Reworking a nanobody against an HNH endonuclease

The starting design was a 118-residue nanobody, set against a mostly helical patch of an HNH endonuclease family protein from Nocardia nova. Structures and outcomes here were all computed rather than measured, with each effect on binding predicted from a modelled interface.

The target, possibly one domain of the full protein: MPRAPRKCPAEGCETRITGRAYCPEHTEVWAGSTRGADDAEWRRVRLRVLDRDDGRCWMCRGDGADTVDHLTPKAAGGSDGLDNLAAIHDRAWPHCHRAKTALDRLAMARRWPPDRYRSAIGKLCSDLRKRREIGPR

The starting nanobody: EVQLVESGGGLVQPGGSLRLSCAASDYDLELYSMGWYRQAPGKGREFVAAITFDGNTKYADSVKGRFTISRDNSKNTVYLQMNSLRAEDTAVYYCAATLLTGDGFPYWGQGTQVTVSS

Numbering runs sequentially along each chain, with no antibody scheme applied. In CDR1, the binder's Asp28 and Glu30 paired with target arginines, while Leu31 lay against target Trp112. Phe53 in CDR2 rested on target Leu106, and framework Glu1 paired with target Lys130. CDR3 stretched over target Leu103, Leu124, Asp127, Lys130, Arg131 and Ile134. Each mutant was built on and compared with the best design so far, called the template, and all substitutions were in the binder.

The first mutant carried p.Asp28Ser, replacing a CDR1 aspartate that formed a salt bridge with target Arg116. Modelled in complex with the target, it was seemingly a weaker binder, and it was set aside. It had no reliable placement on the target. Serine is short and neutral, so the missing charge pair was the likely cause.

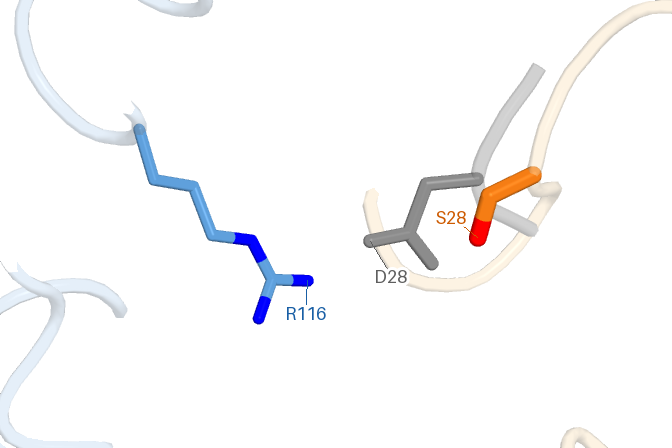
The p.Asp28Ser variant laid onto the template's pose near target Arg116, with the old side chain gray, the new one orange and target residues blue. Each close-up shows one of several predicted models, with close polar atoms joined by dashes; the text follows the consensus of the predictions, so the two can differ.

In CDR3, p.Leu100His replaced a leucine nestled against target Leu103 and Leu124. This variant was dropped, as it was predicted to bind worse. Its position on the target became uncertain. A flat, polar imidazole was probably a poor partner for two leucines, which offer it no side-chain hydrogen bonds.

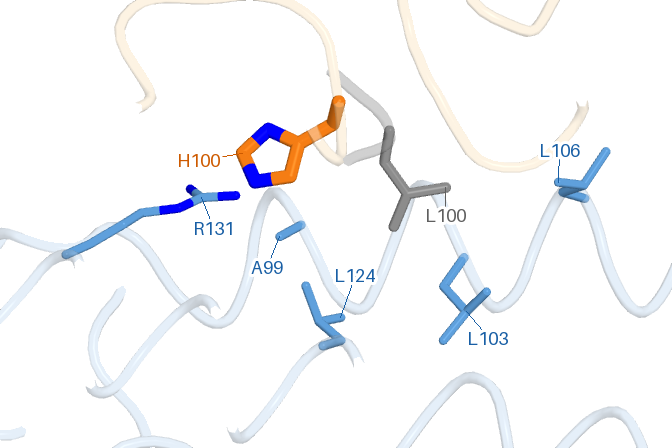
The p.Leu100His variant laid onto the template's pose, with target Leu103, Leu106 and Leu124.

Next came p.Leu99Phe, p.Gly102Asp and p.Phe105Arg, all in CDR3. Leu99 had leaned on target Leu124 and Asp127, Gly102 had no lasting contact, and Phe105 had covered target Lys130 and Ile134. With all three, the complex was expected to be less stable, and the template stayed. No dependable arrangement emerged. An arginine near target Lys130, a bulkier residue 99 or the loss of a flexible glycine could each have contributed.

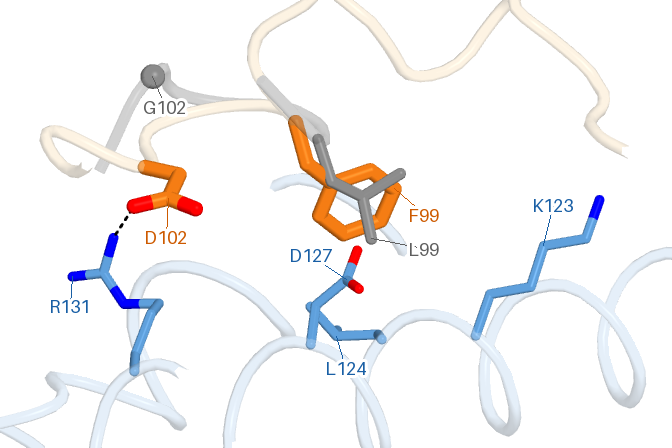
The p.Leu99Phe and p.Gly102Asp substitutions, with target Lys123, Leu124, Asp127 and Arg131.

Another mutant combined p.Glu30Phe and p.Tyr32Leu in CDR1 with p.Tyr107Leu in CDR3. Glu30 had formed salt bridges with target Arg110 and Arg116, while Tyr32 only grazed target Lys123 and Tyr107 grazed target Asp127 and Lys130. The modelled variant seemed a weaker binder and was not kept. It could not be placed with confidence. Losing the glutamate's charge was a plausible cause, though the tyrosine changes may have mattered too.

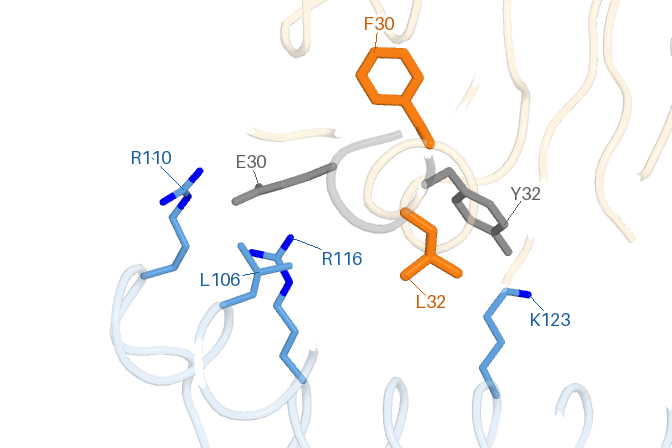
The p.Glu30Phe and p.Tyr32Leu substitutions laid onto the template's pose, with target Arg110, Arg116 and Lys123.

The substitution p.Asn56Ile changed a CDR2 residue with no consistent hold on the target. It was a keeper, predicted to bind better, and this mutant became the template. The isoleucine made no consistent contact either, so the contacts did not explain the gain.

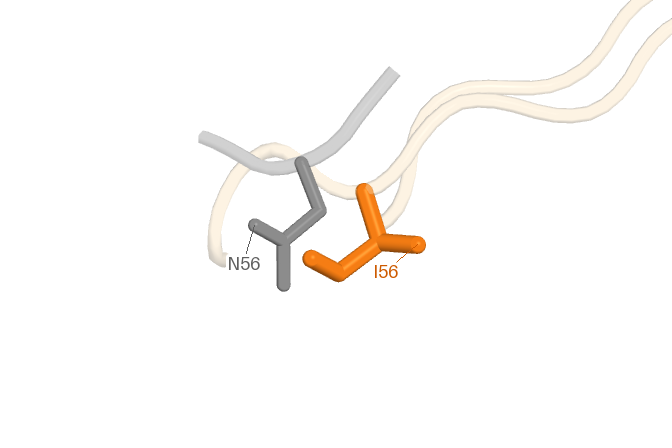
The p.Asn56Ile substitution, with no target residue near enough to be drawn.

In that template, the binder's Tyr107 rested against target Asp127, and p.Tyr107Lys exchanged its ring for a long, positive side chain. The complex was predicted to be about as stable as before, so the tyrosine stayed. The lysine sat near the like charge of target Lys130. Any attraction to nearby Asp127 may have been offset by that repulsion.

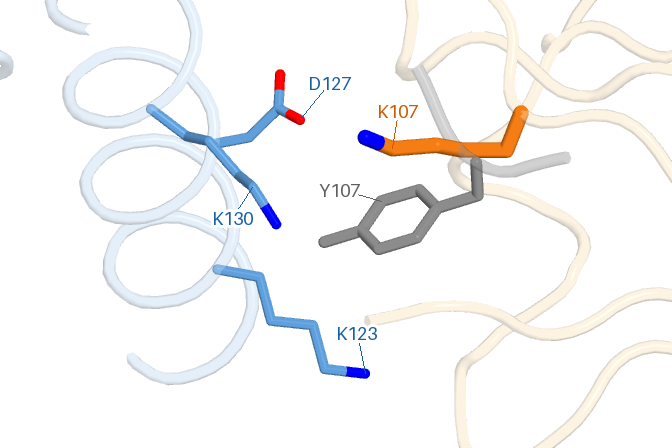
The p.Tyr107Lys substitution, with target Lys123, Asp127 and Lys130.

At the same position, p.Tyr107Thr put a small, branched residue in place of the ring on target Asp127. In the model this was seemingly a weaker binder, and it was discarded. Threonine made no regular contact, although the binder's Phe105 picked up one with target Arg137. Since lysine had been tolerated, reach may have counted for more here than aromatic character.

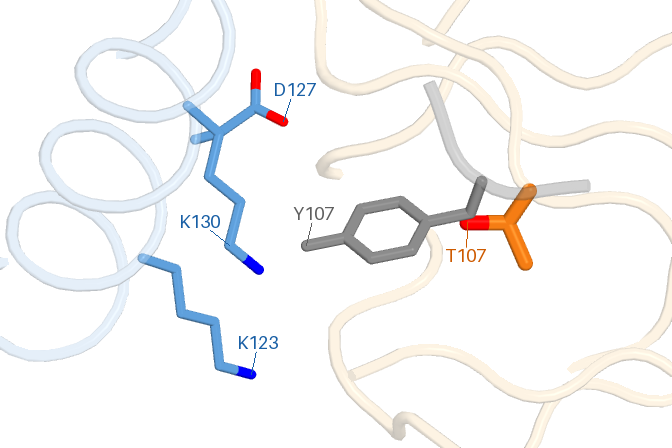
The p.Tyr107Thr substitution, with target Lys123, Asp127 and Lys130.

Back in CDR1, p.Glu30Leu replaced only the glutamate that bridged target Arg110 and Arg116. It was dropped, with predicted binding far worse, and no trustworthy pose was found. Leucine is similar in size to glutamate but uncharged, which suggested that the two arginines needed an acidic partner. That also fitted the earlier mutant containing Phe30.

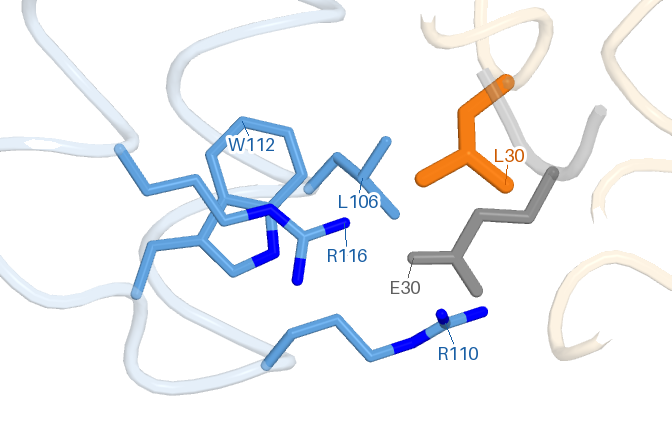
The p.Glu30Leu substitution, with target Arg110, Trp112 and Arg116.

The substitution p.Leu99Ile moved the branch point of a CDR3 side chain that now lay against target Lys123 and Leu124. With it, the complex was expected to be more stable, and the mutant became the template. Ile99 kept both contacts, also pressed on target Asp127, and made backbone hydrogen bonds with Asp127 and Arg131. The binder's Leu100 lost touch with target Leu124. Branching next to the main chain restricts its shape, and may have held the loop where those bonds could form.

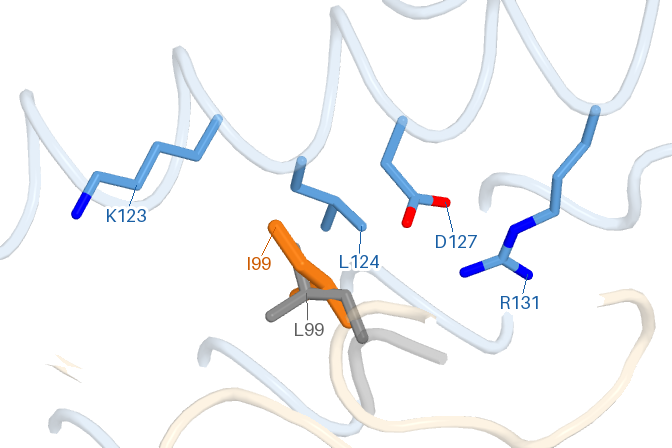
The p.Leu99Ile substitution, with target Lys123, Leu124, Asp127 and Arg131.

Then p.Thr98Ala, p.Leu100Ile and p.Gly104Ala arrived together in CDR3. Thr98 had hydrogen-bonded to target Asp127 and Arg131, Leu100 had sat on target Ala102 and Leu103, and Gly104 had brushed target Trp93 and Arg131. Modelled on the target, the variant appeared a stronger binder, and all three were carried forward. Ala98 only skimmed its old partners, Ile100 kept the leucine's contacts, and Ala104 settled against Trp93 and Arg131. The binder's Asp103 also gained a salt bridge with Arg131. Closer packing may have outweighed the lost hydrogen bonds, but no single substitution could be credited.

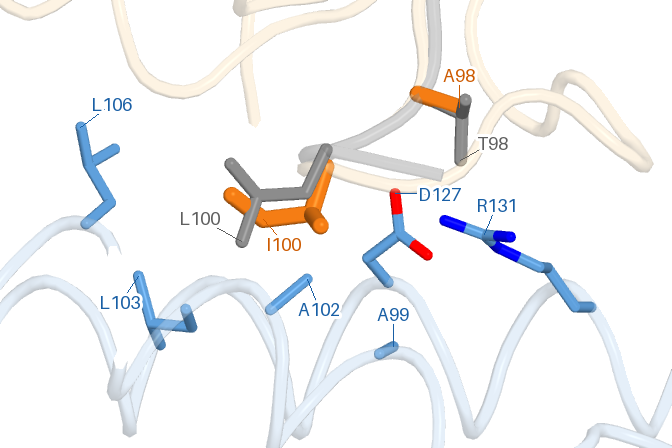
The p.Leu100Ile and p.Thr98Ala substitutions, with target Ala102, Leu103, Asp127 and Arg131.

The next mutant made p.Ala98Glu, p.Ile99Phe and p.Ala104Gly. These replaced the alanine skimming target Asp127 and Arg131, the isoleucine that gripped the same helix from Lys123 to Arg131, and the alanine on target Trp93 and Arg131. Predicted to bind far worse, it was dropped. Glu98 gained a salt bridge with Arg131, and the binder's Trp108 reached target Arg137. However, Phe99, now against target Ala120, Lys123 and Leu124, lost the backbone bond to Arg131 while keeping the one to Asp127, and Gly104 made only glancing contact. In CDR1, Asp26 lost a salt bridge with target Lys123, and Asp28 and Glu30 lost theirs with Arg116. The altered CDR3 may have shifted the whole binder.

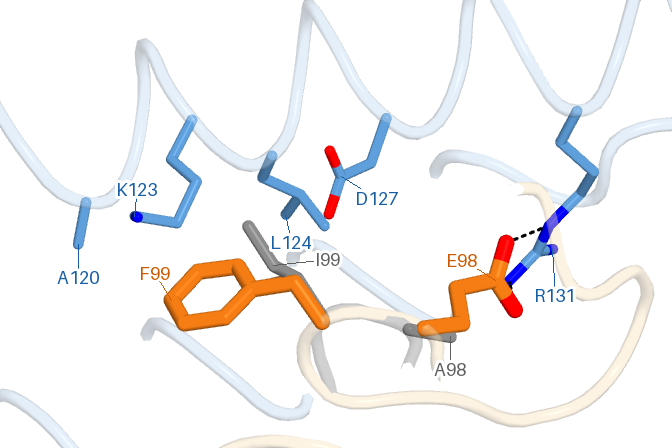
The p.Ile99Phe and p.Ala98Glu substitutions, with target Ala120, Lys123, Leu124, Asp127 and Arg131.

Another combination was p.Glu30Thr, p.Ala104Pro and p.Phe105Leu. Glu30 had paired with target Arg110 and Arg116, Ala104 had rested on target Trp93 and Arg131, and Phe105 by now only brushed target Ile134. The complex was predicted to be far less stable, and the template stood. The binder found no convincing position. Removing the charge at position 30 was again a likely contributor, though proline could also have distorted CDR3.

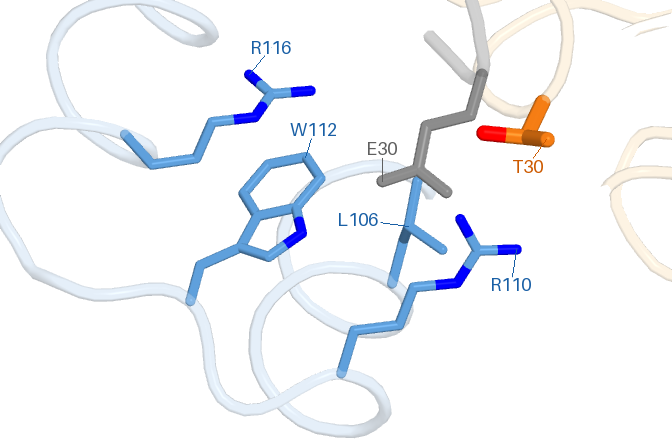
The p.Glu30Thr substitution, with target Arg110, Trp112 and Arg116.

The substitution p.Leu29Phe enlarged a CDR1 residue that had no regular contact with the target. The modelled variant was seemingly no different as a binder, and leucine was retained. Phenylalanine did not engage the target either, which probably explained the indifference.

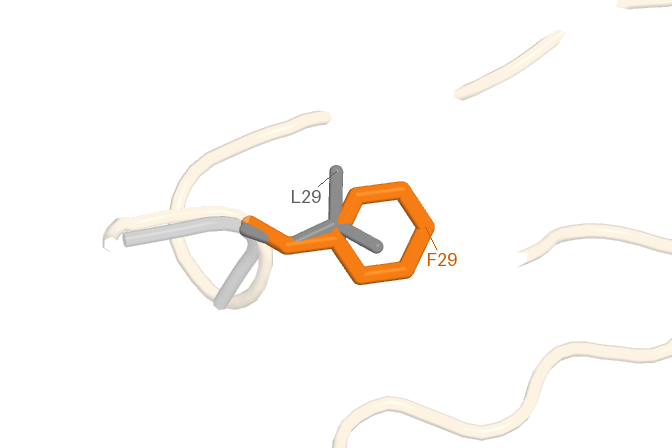
The p.Leu29Phe substitution, with no target residue near enough to be drawn.

A further mutant joined p.Phe53Tyr and p.Asp54Glu in CDR2 with p.Gly102Pro in CDR3. Phe53 had lain on target Leu106, and the other two had no lasting contacts. Expected to bind better, it was kept as the template. Tyr53 stayed on Leu106, while Glu54 and Pro102 still held nothing consistently. Elsewhere, the binder's Tyr107 gained a hydrogen bond to the backbone of target Asp127, and its Asp103 lost the salt bridge with Arg131. Proline might have stiffened the loop helpfully, but the contacts gave no clear explanation and the three effects could not be separated.

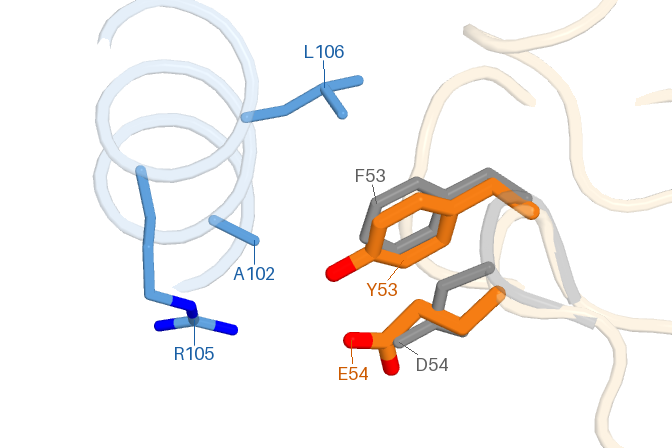
The p.Phe53Tyr and p.Asp54Glu substitutions, with target Ala102, Arg105 and Leu106.

In CDR3, p.Ala98Asn, p.Phe105Tyr and p.Pro106Asp were then made together. Ala98 had lightly touched target Asp127 and Arg131, Phe105 had grazed target Ile134, and Pro106 had fitted against target Asp127, Lys130 and Arg131. With these, the complex was expected to be far less stable, and none was kept. Asn98 hydrogen-bonded to Arg131, Asp106 formed a salt bridge with it, and Tyr105 made a backbone hydrogen bond with target Arg137. The binder's Tyr32 and Tyr107 gained hydrogen bonds to Asp127, and Ile100 met target Ala99. Yet Ile99 lost its backbone bonds with Asp127 and Arg131, and the binder's Thr101 lost its own with Arg131. The new polar contacts apparently could not replace that network and the proline's packing.

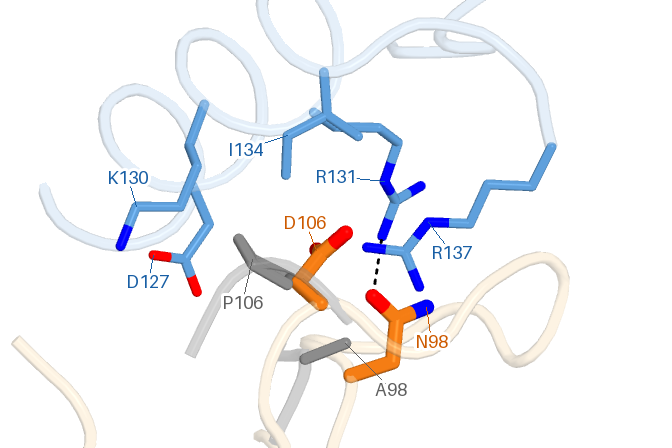
The p.Pro106Asp and p.Ala98Asn substitutions, with target Asp127, Lys130, Arg131, Ile134 and Arg137.

The best design overall carried p.Phe53Tyr, p.Asp54Glu, p.Asn56Ile, p.Thr98Ala, p.Leu99Ile, p.Leu100Ile, p.Gly102Pro and p.Gly104Ala. It was predicted to bind far better than the start, with a confidently modelled interface.

Its sequence: EVQLVESGGGLVQPGGSLRLSCAASDYDLELYSMGWYRQAPGKGREFVAAITYEGITKYADSVKGRFTISRDNSKNTVYLQMNSLRAEDTAVYYCAAAIITPDAFPYWGQGTQVTVSS

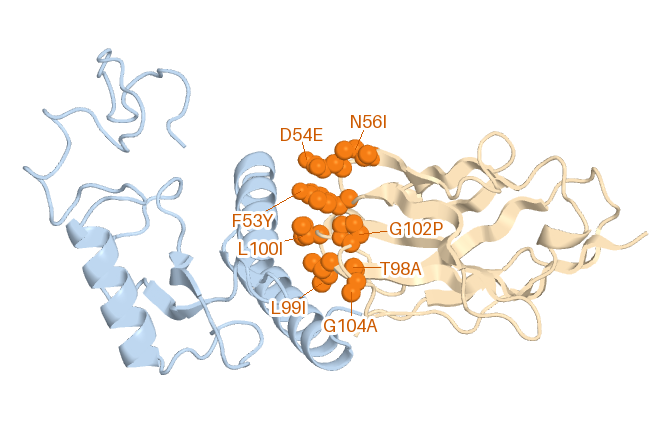
The whole final complex, with the target pale blue, the binder pale orange and the side chains that differ from the start as orange spheres.

Against this target, the predictions favored an acidic CDR1, with the binder's Asp28 and Glu30 facing target Arg116 and Arg110. Asp26, never varied, added a salt bridge with target Lys123. They also favored aliphatic residues at binder positions 99 and 100, against target Leu124 and Leu103, with isoleucine preferred to leucine at 99. Backbone hydrogen bonds tied Ile99 and Thr101 to the helix bearing target Asp127 and Arg131. Around that core, the best design had a small Ala104 on target Trp93, Pro106 along the helix, a side chain at 107 long enough to reach Asp127, and an aromatic ring at 53 on target Leu106, though of these only position 107 was varied alone.

The predictions disfavored neutral replacements at binder positions 28 and 30, histidine at 100 and threonine at 107. Phenylalanine at 99 and new acids aimed at target Arg131 appeared only in poorer combinations, so they deserve caution. Above all, the models favored keeping the CDR1 salt bridges and CDR3 backbone bonds intact over adding new polar contacts at their expense.